Design review of a minibinder against the nascent polypeptide-associated complex protein

Target sequence: MLPMNPKQMKKMMKQMGIEMEELDAEEVIIRTSDEELIFRNPNVSKISARGVETFQIVGEYEVVKRPPKISEDDIKLIMEQANVDEETARRALEEAGGDLAEALMKLQE

Starting binder, 65 residues: MSKIELILLLFQILTMLKAAQYGEKEDPTDPIIYLNEDDGKKTFIFIFRFKHKGKEYAVVYVVKN

The site centered on the target strand from Glu53 to Glu60, which paired with the binder's third strand through backbone hydrogen bonds. The binder's first helix lay against nearby target residues, including Met9, Met13, Ile18 and Val58. All structures were computed, and every judgment of binding came from those predictions, with nothing measured. Each variant was made from and compared with the working design, the best so far; replaced residues always belong to the binder.

Asparagine in place of both Tyr61 and Val62 likely disfavored complex formation, and strongly. Tyr61 had rested against target Thr54 and Gln56, and Val62 had made a backbone bond to target Phe55. The variant could not be placed reliably, perhaps because asparagine is a poor strand former and offers little nonpolar surface.

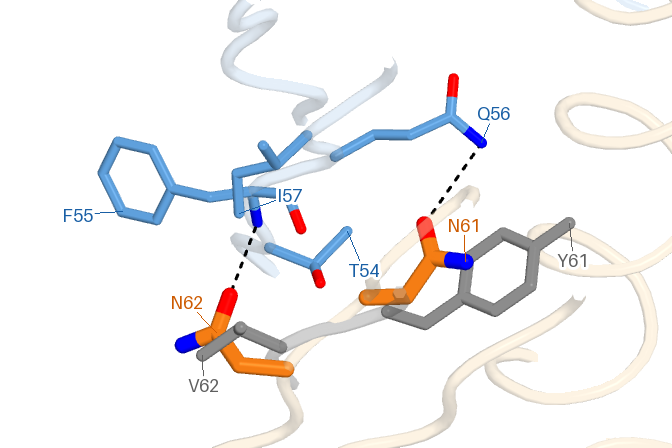
Asparagine at binder positions 61 and 62 near target Thr54, Phe55 and Gln56, with old side chains gray, new ones orange and target residues blue. Only one of the repeated predictions is pictured each time, with dashes for its possible hydrogen bonds; the text follows the consensus of the predictions, so the two can differ.

With leucine in place of both Met16 and Ala58, predicted recognition of the target was much poorer, and no dependable complex emerged. Helix residue Met16 had only grazed target Leu2. Ala58 had sat against target Phe39 and Tyr61 while its backbone bonded to Gly59, a spot that may have had no room for leucine.

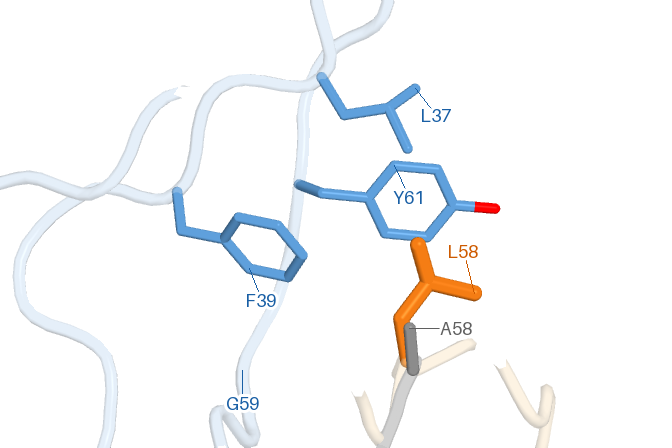
Leucine in place of Ala58, with target Leu37, Phe39, Gly59 and Tyr61.

The variant with asparagine in place of Leu10 and phenylalanine in place of Arg49 showed poorer predicted binding. Helix residue Leu10 had contacted target Ile18, and Arg49, on the second strand, target Tyr61. The new arrangement was uncertain, but a polar amide would plausibly suit Ile18 less well than leucine.

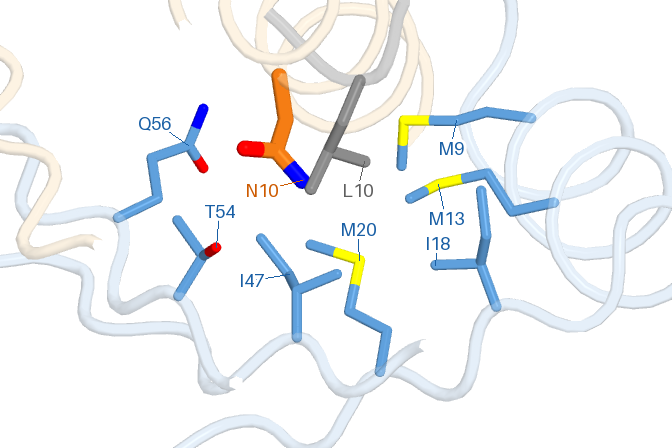
Asparagine in place of Leu10, laid onto the earlier design's pose, near target Met13, Ile18 and Ile47.

For phenylalanine in place of both Leu6 and Ile13, the computed verdict was a gain. Leu6 had reached only target Arg50, whereas Phe6 also covered Ile18 and Ala49. Phe13 brushed target Met9 and Met13, where isoleucine had made no lasting contact. The larger rings probably extended the helix's hydrophobic footprint, and both entered the working design.

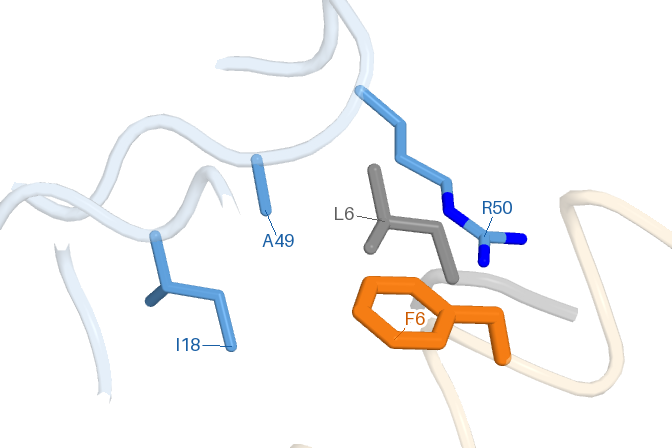
Phenylalanine in place of Leu6, with target Ile18, Ala49 and Arg50.

Arginine in place of Lys55, with isoleucine in place of Val60, likely disfavored complex formation. Arginine preserved the salt bridge to target Glu60. Ile60 kept the backbone bond to target Ile57 and the contact with Phe39, but lost valine's packing against Ile30 and Ile57, suggesting that even one extra carbon fitted awkwardly.

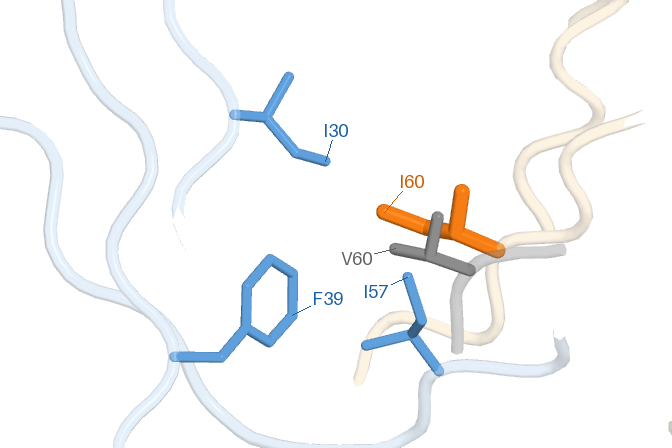
Isoleucine in place of Val60, with target Ile30, Phe39 and Ile57.

With methionine in place of Ile7 and serine in place of Phe11, modelled recognition was essentially intact. Met7 retained target Val52 and also reached Thr54, which position 11 no longer touched. One helix residue may have compensated for the other; the working design stayed unchanged.

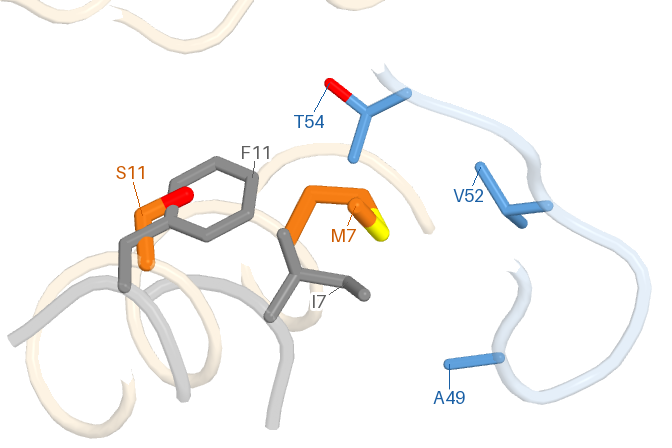
Methionine in place of Ile7 and serine in place of Phe11, with target Ala49, Val52 and Thr54.

The variant with isoleucine in place of Leu14 and phenylalanine in place of Tyr57 showed poorer computed binding. Ile14 still met target Met13, and Phe57 still lay on target Gly59 and Glu60, but without tyrosine's hydrogen bond to Glu60. Binder Lys18 also left target Val58. The contacts did not single out a cause.

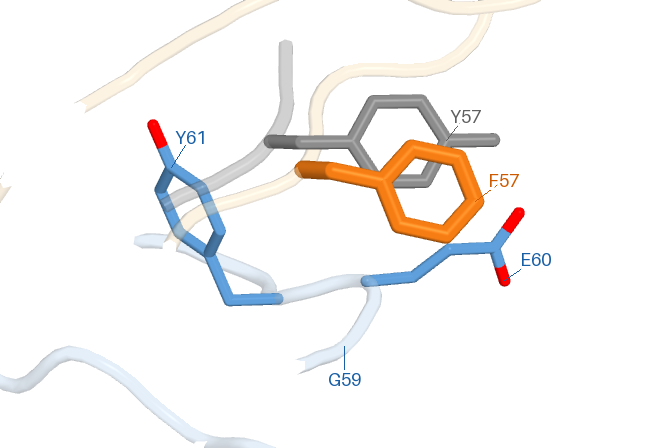
Phenylalanine in place of Tyr57, with target Gly59, Glu60 and Tyr61.

Aspartate in place of Tyr57, with lysine in place of Ala58, brought a large predicted loss and no trustworthy placement. Aspartate would put a negative charge beside target Glu60, and lysine a long, charged chain where alanine had met target Phe39 and Tyr61. Either could have upset the pairing.

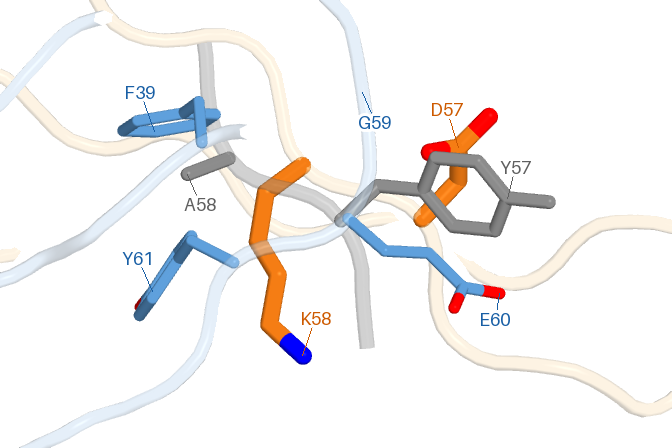
Aspartate in place of Tyr57 and lysine in place of Ala58, with target Phe39, Gly59, Glu60 and Tyr61.

Asparagine in place of Leu10, with tyrosine in place of Ala58, was expected to hinder complex formation severely. The binder's position was again unresolved. The pair removed a nonpolar partner from target Ile18 and probably crowded target Phe39 and Tyr61.

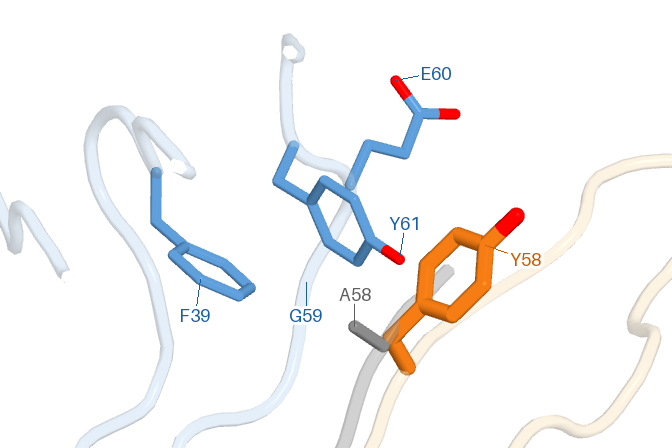
Tyrosine in place of Ala58, with target Phe39, Gly59, Glu60 and Tyr61.

With histidine in place of Tyr57 and isoleucine in place of Lys64, predicted recognition was better. His57 stayed against target Gly59 and Glu60, though the hydrogen bond went. Lys64 had no lasting contact in the working design, whereas Ile64 packed against target Glu53 and Phe55 and made a backbone bond to Glu53. Binder Glu56 also gained a backbone bond to target Tyr61, so the pairing appeared to lengthen at both ends. Both replacements were kept.

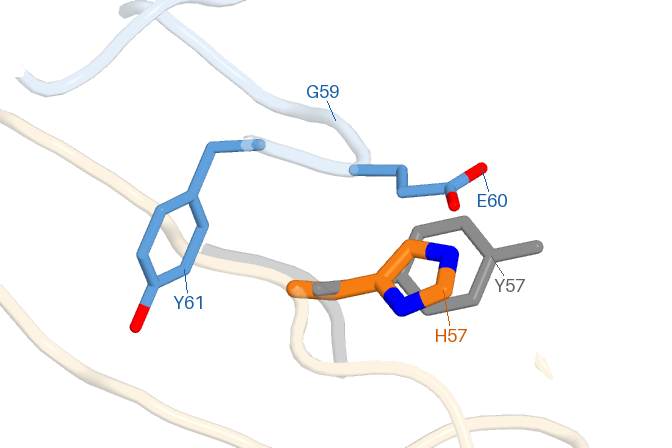
Histidine in place of Tyr57, with target Gly59, Glu60 and Tyr61.

The variant with arginine in place of Lys18 and asparagine in place of Tyr61 showed far poorer modelled binding. Arg18 kept target Val58 and added hydrogen bonds to Ser45 and Gln56. Asn61 still hydrogen-bonded to target Gln56 but lost the ring's packing there and on Thr54, while binder Phe6 and Leu10 left target Ile18. The added polar bonds apparently could not offset the lost packing.

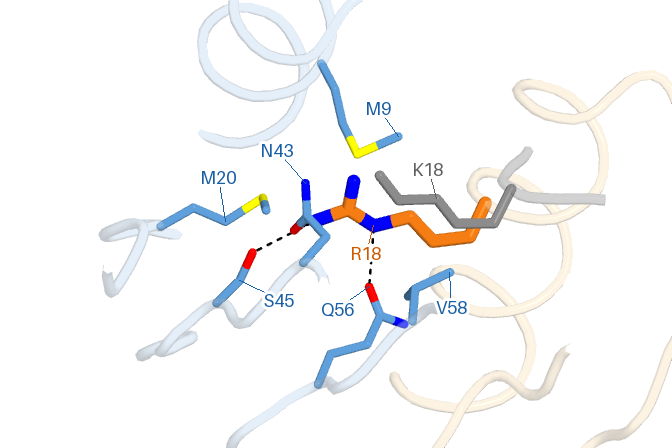
Arginine in place of Lys18, with target Asn43, Ser45, Gln56 and Val58.

For phenylalanine in place of Tyr22 and lysine in place of Gly23, the predicted verdict was a loss. At the helix end, tyrosine had skimmed target Val58 and Gly59, and phenylalanine skimmed only Val58. Neither loop residue at 23 held the target. Binder Lys55 lost its salt bridge to target Glu60, but these small shifts did not clearly explain the result.

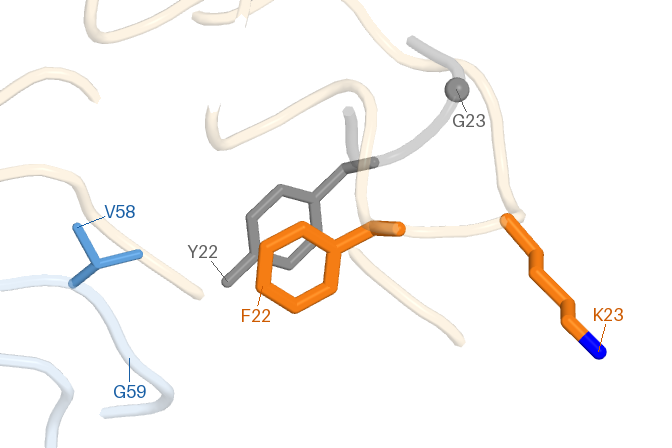
Phenylalanine in place of Tyr22 and lysine in place of Gly23, with target Val58 and Gly59.

Arginine in place of His57, with alanine in place of Val59, likely disfavored complex formation by a wide margin. Arg57 added a salt bridge to target Glu60, but Ala59 only grazed target Ile57 and Val58, where valine had packed against Gln56 and Val58. Binder Glu56 also lost its backbone bond. Thinner packing in mid-strand probably outweighed the new charge pair.

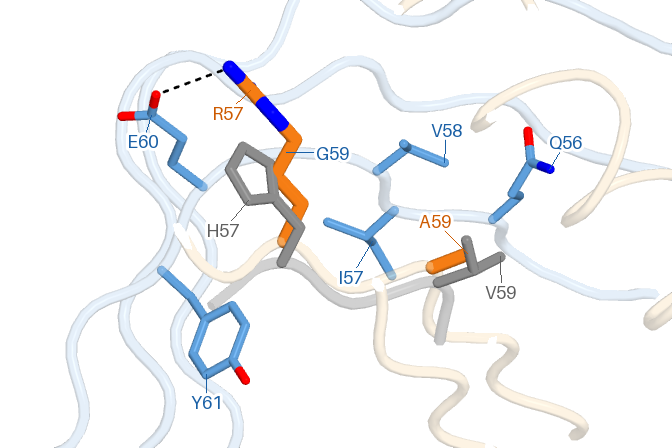
Arginine in place of His57 and alanine in place of Val59, with target Gln56, Val58 and Glu60.

With arginine in place of Lys18 and tyrosine in place of Ala19, computed recognition was better. Arg18 kept target Val58 and added hydrogen bonds to Asn43 and Gln56, while position 19 stayed clear of the target. Arginine's several hydrogen-bond donors seemed the likelier source of the gain, which also pointed to Asn61 as the liability in the earlier Arg18 variant. Both replacements joined the working design.

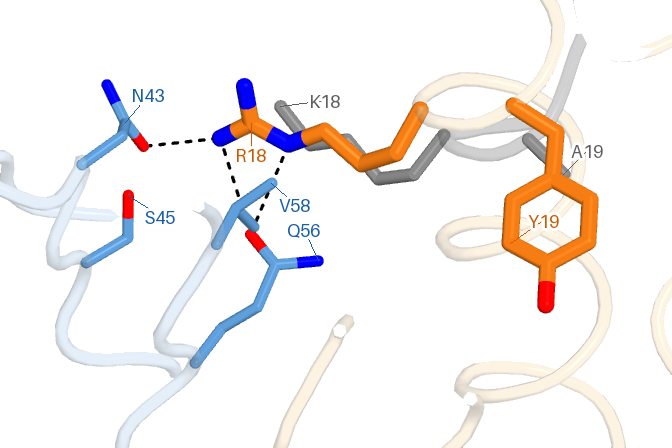
Arginine in place of Lys18 and tyrosine in place of Ala19, with target Asn43, Ser45, Gln56 and Val58.

The variant with leucine in place of Ile47 and phenylalanine in place of Glu56 showed poorer predicted binding. On the second strand, Leu47 made fuller contact with target Leu37, and Phe56 preserved the packing and backbone bond with target Tyr61. The contacts left this outcome unexplained.

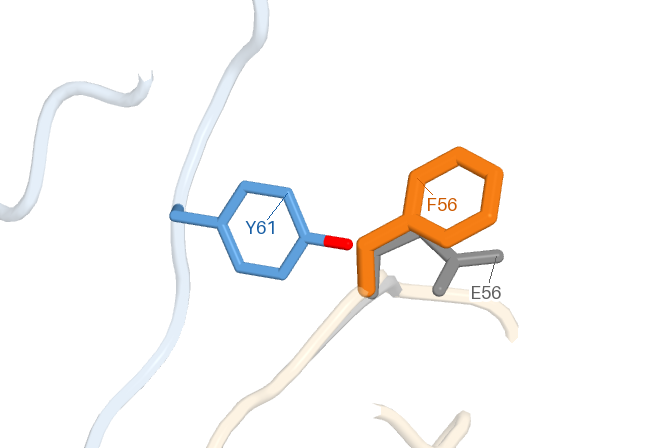
Phenylalanine in place of Glu56, with target Tyr61.

For glutamate in place of Leu10 and isoleucine in place of Val62, the modelled verdict was a large loss. Ile62 kept the backbone bond to target Phe55 and added contact with Ile57. Glu10 only brushed target Ile18 and Ala49, and other helix contacts with target Arg50, Thr54 and Asn43 fell away. A charge on this hydrophobic face was the more plausible cause.

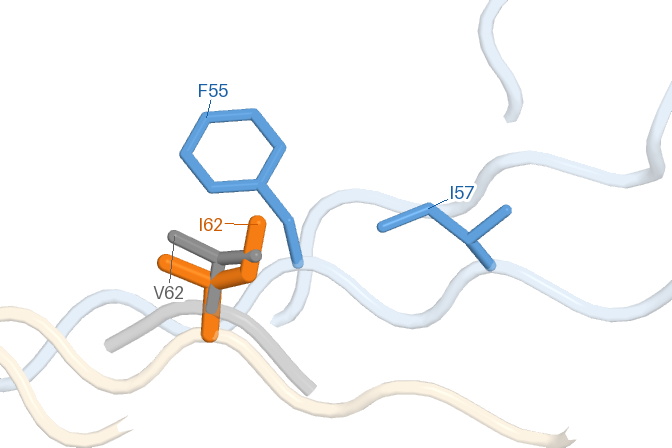
Isoleucine in place of Val62, with target Phe55 and Ile57.

Isoleucine in place of Phe11, with aspartate in place of Glu24, likely left complex formation unaffected and was not adopted. Position 11 again gave up target Thr54, which binder Val63 picked up, and loop position 24 remained off the interface. The Phe11 ring thus looked dispensable.

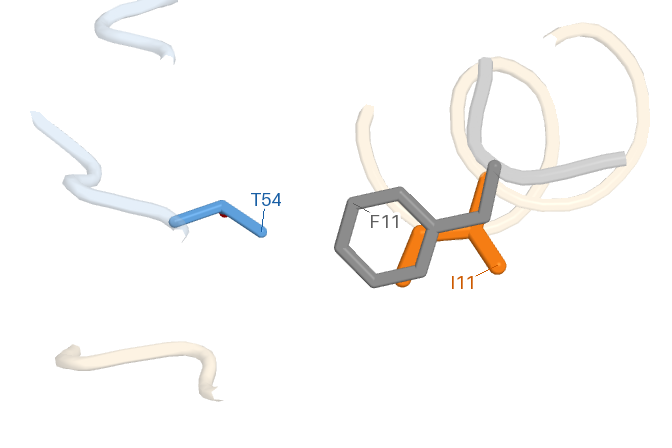
Isoleucine in place of Phe11, with target Thr54.

With glutamine in place of Phe48 and asparagine in place of Tyr61, predicted recognition was far poorer. Second-strand position 48 held no target contact either way, though an effect on the binder's fold was possible. Asn61 again kept the hydrogen bond to target Gln56 and lost the packing on Thr54 and Gln56, suggesting that the bond alone was insufficient.

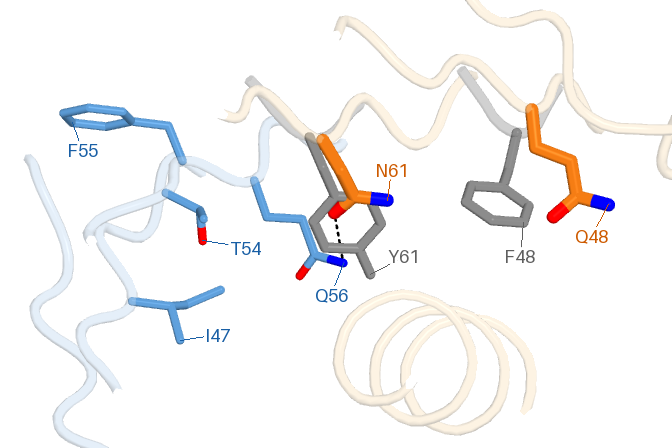
Asparagine in place of Tyr61 and glutamine in place of Phe48, with target Thr54, Phe55 and Gln56.

The variant with isoleucine in place of Ala58 and threonine in place of Val62 showed much poorer computed binding and no reliable binding geometry. Both original residues had made backbone bonds, to target Gly59 and Phe55 respectively. Crowding at 58 fitted the earlier results, though threonine's added polarity may have contributed.

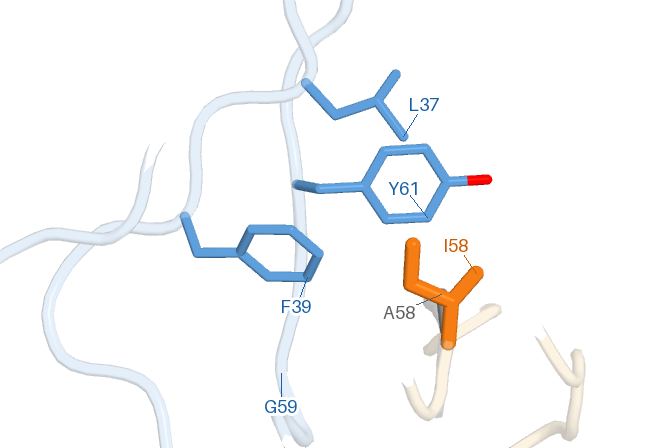
Isoleucine in place of Ala58, with target Leu37, Phe39, Gly59 and Tyr61.

The best design overall carried Phe6, Phe13, Arg18, Tyr19, His57 and Ile64. Its interface was modelled with confidence, and its predicted binding was far better than at the start.

Final binder: MSKIEFILLLFQFLTMLRYAQYGEKEDPTDPIIYLNEDDGKKTFIFIFRFKHKGKEHAVVYVVIN

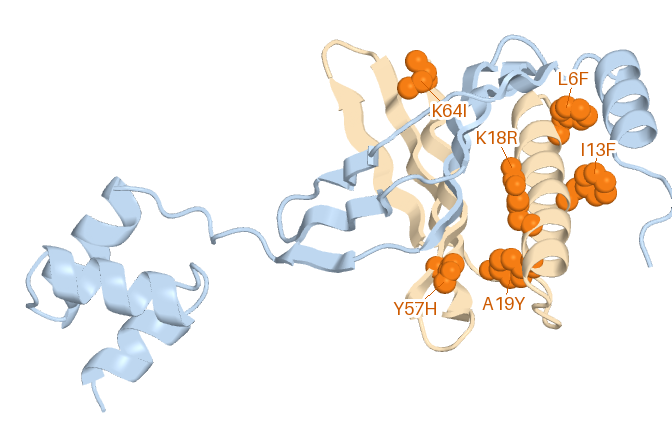
The whole final complex, with the target pale blue, the binder pale orange and side chains that differ from the start as orange spheres.

The predictions favored a binder strand paired with the target from Glu53 to Tyr61, through the backbone of binder positions 56, 58, 60, 62 and 64. Along it they favored histidine at 57, a small alanine at 58, valines at 59, 60 and 62, tyrosine at 61 and isoleucine at 64. On the helix they favored phenylalanine at 6 and leucine at 10 against target Ile18, nonpolar residues at 13, 14 and 17 against the target's methionines, and arginine at 18 toward target Asn43 and Gln56. Position 11 appeared tolerant.

The choices to avoid were a larger residue at 58, a polar or charged one at 10, and asparagine at 61, each present in several variants predicted to bind worse. Every replacement at 62 also accompanied a large predicted loss. Because replacements always came in pairs, these preferences remained inferences, but new polar bonds generally did not appear to repay lost packing.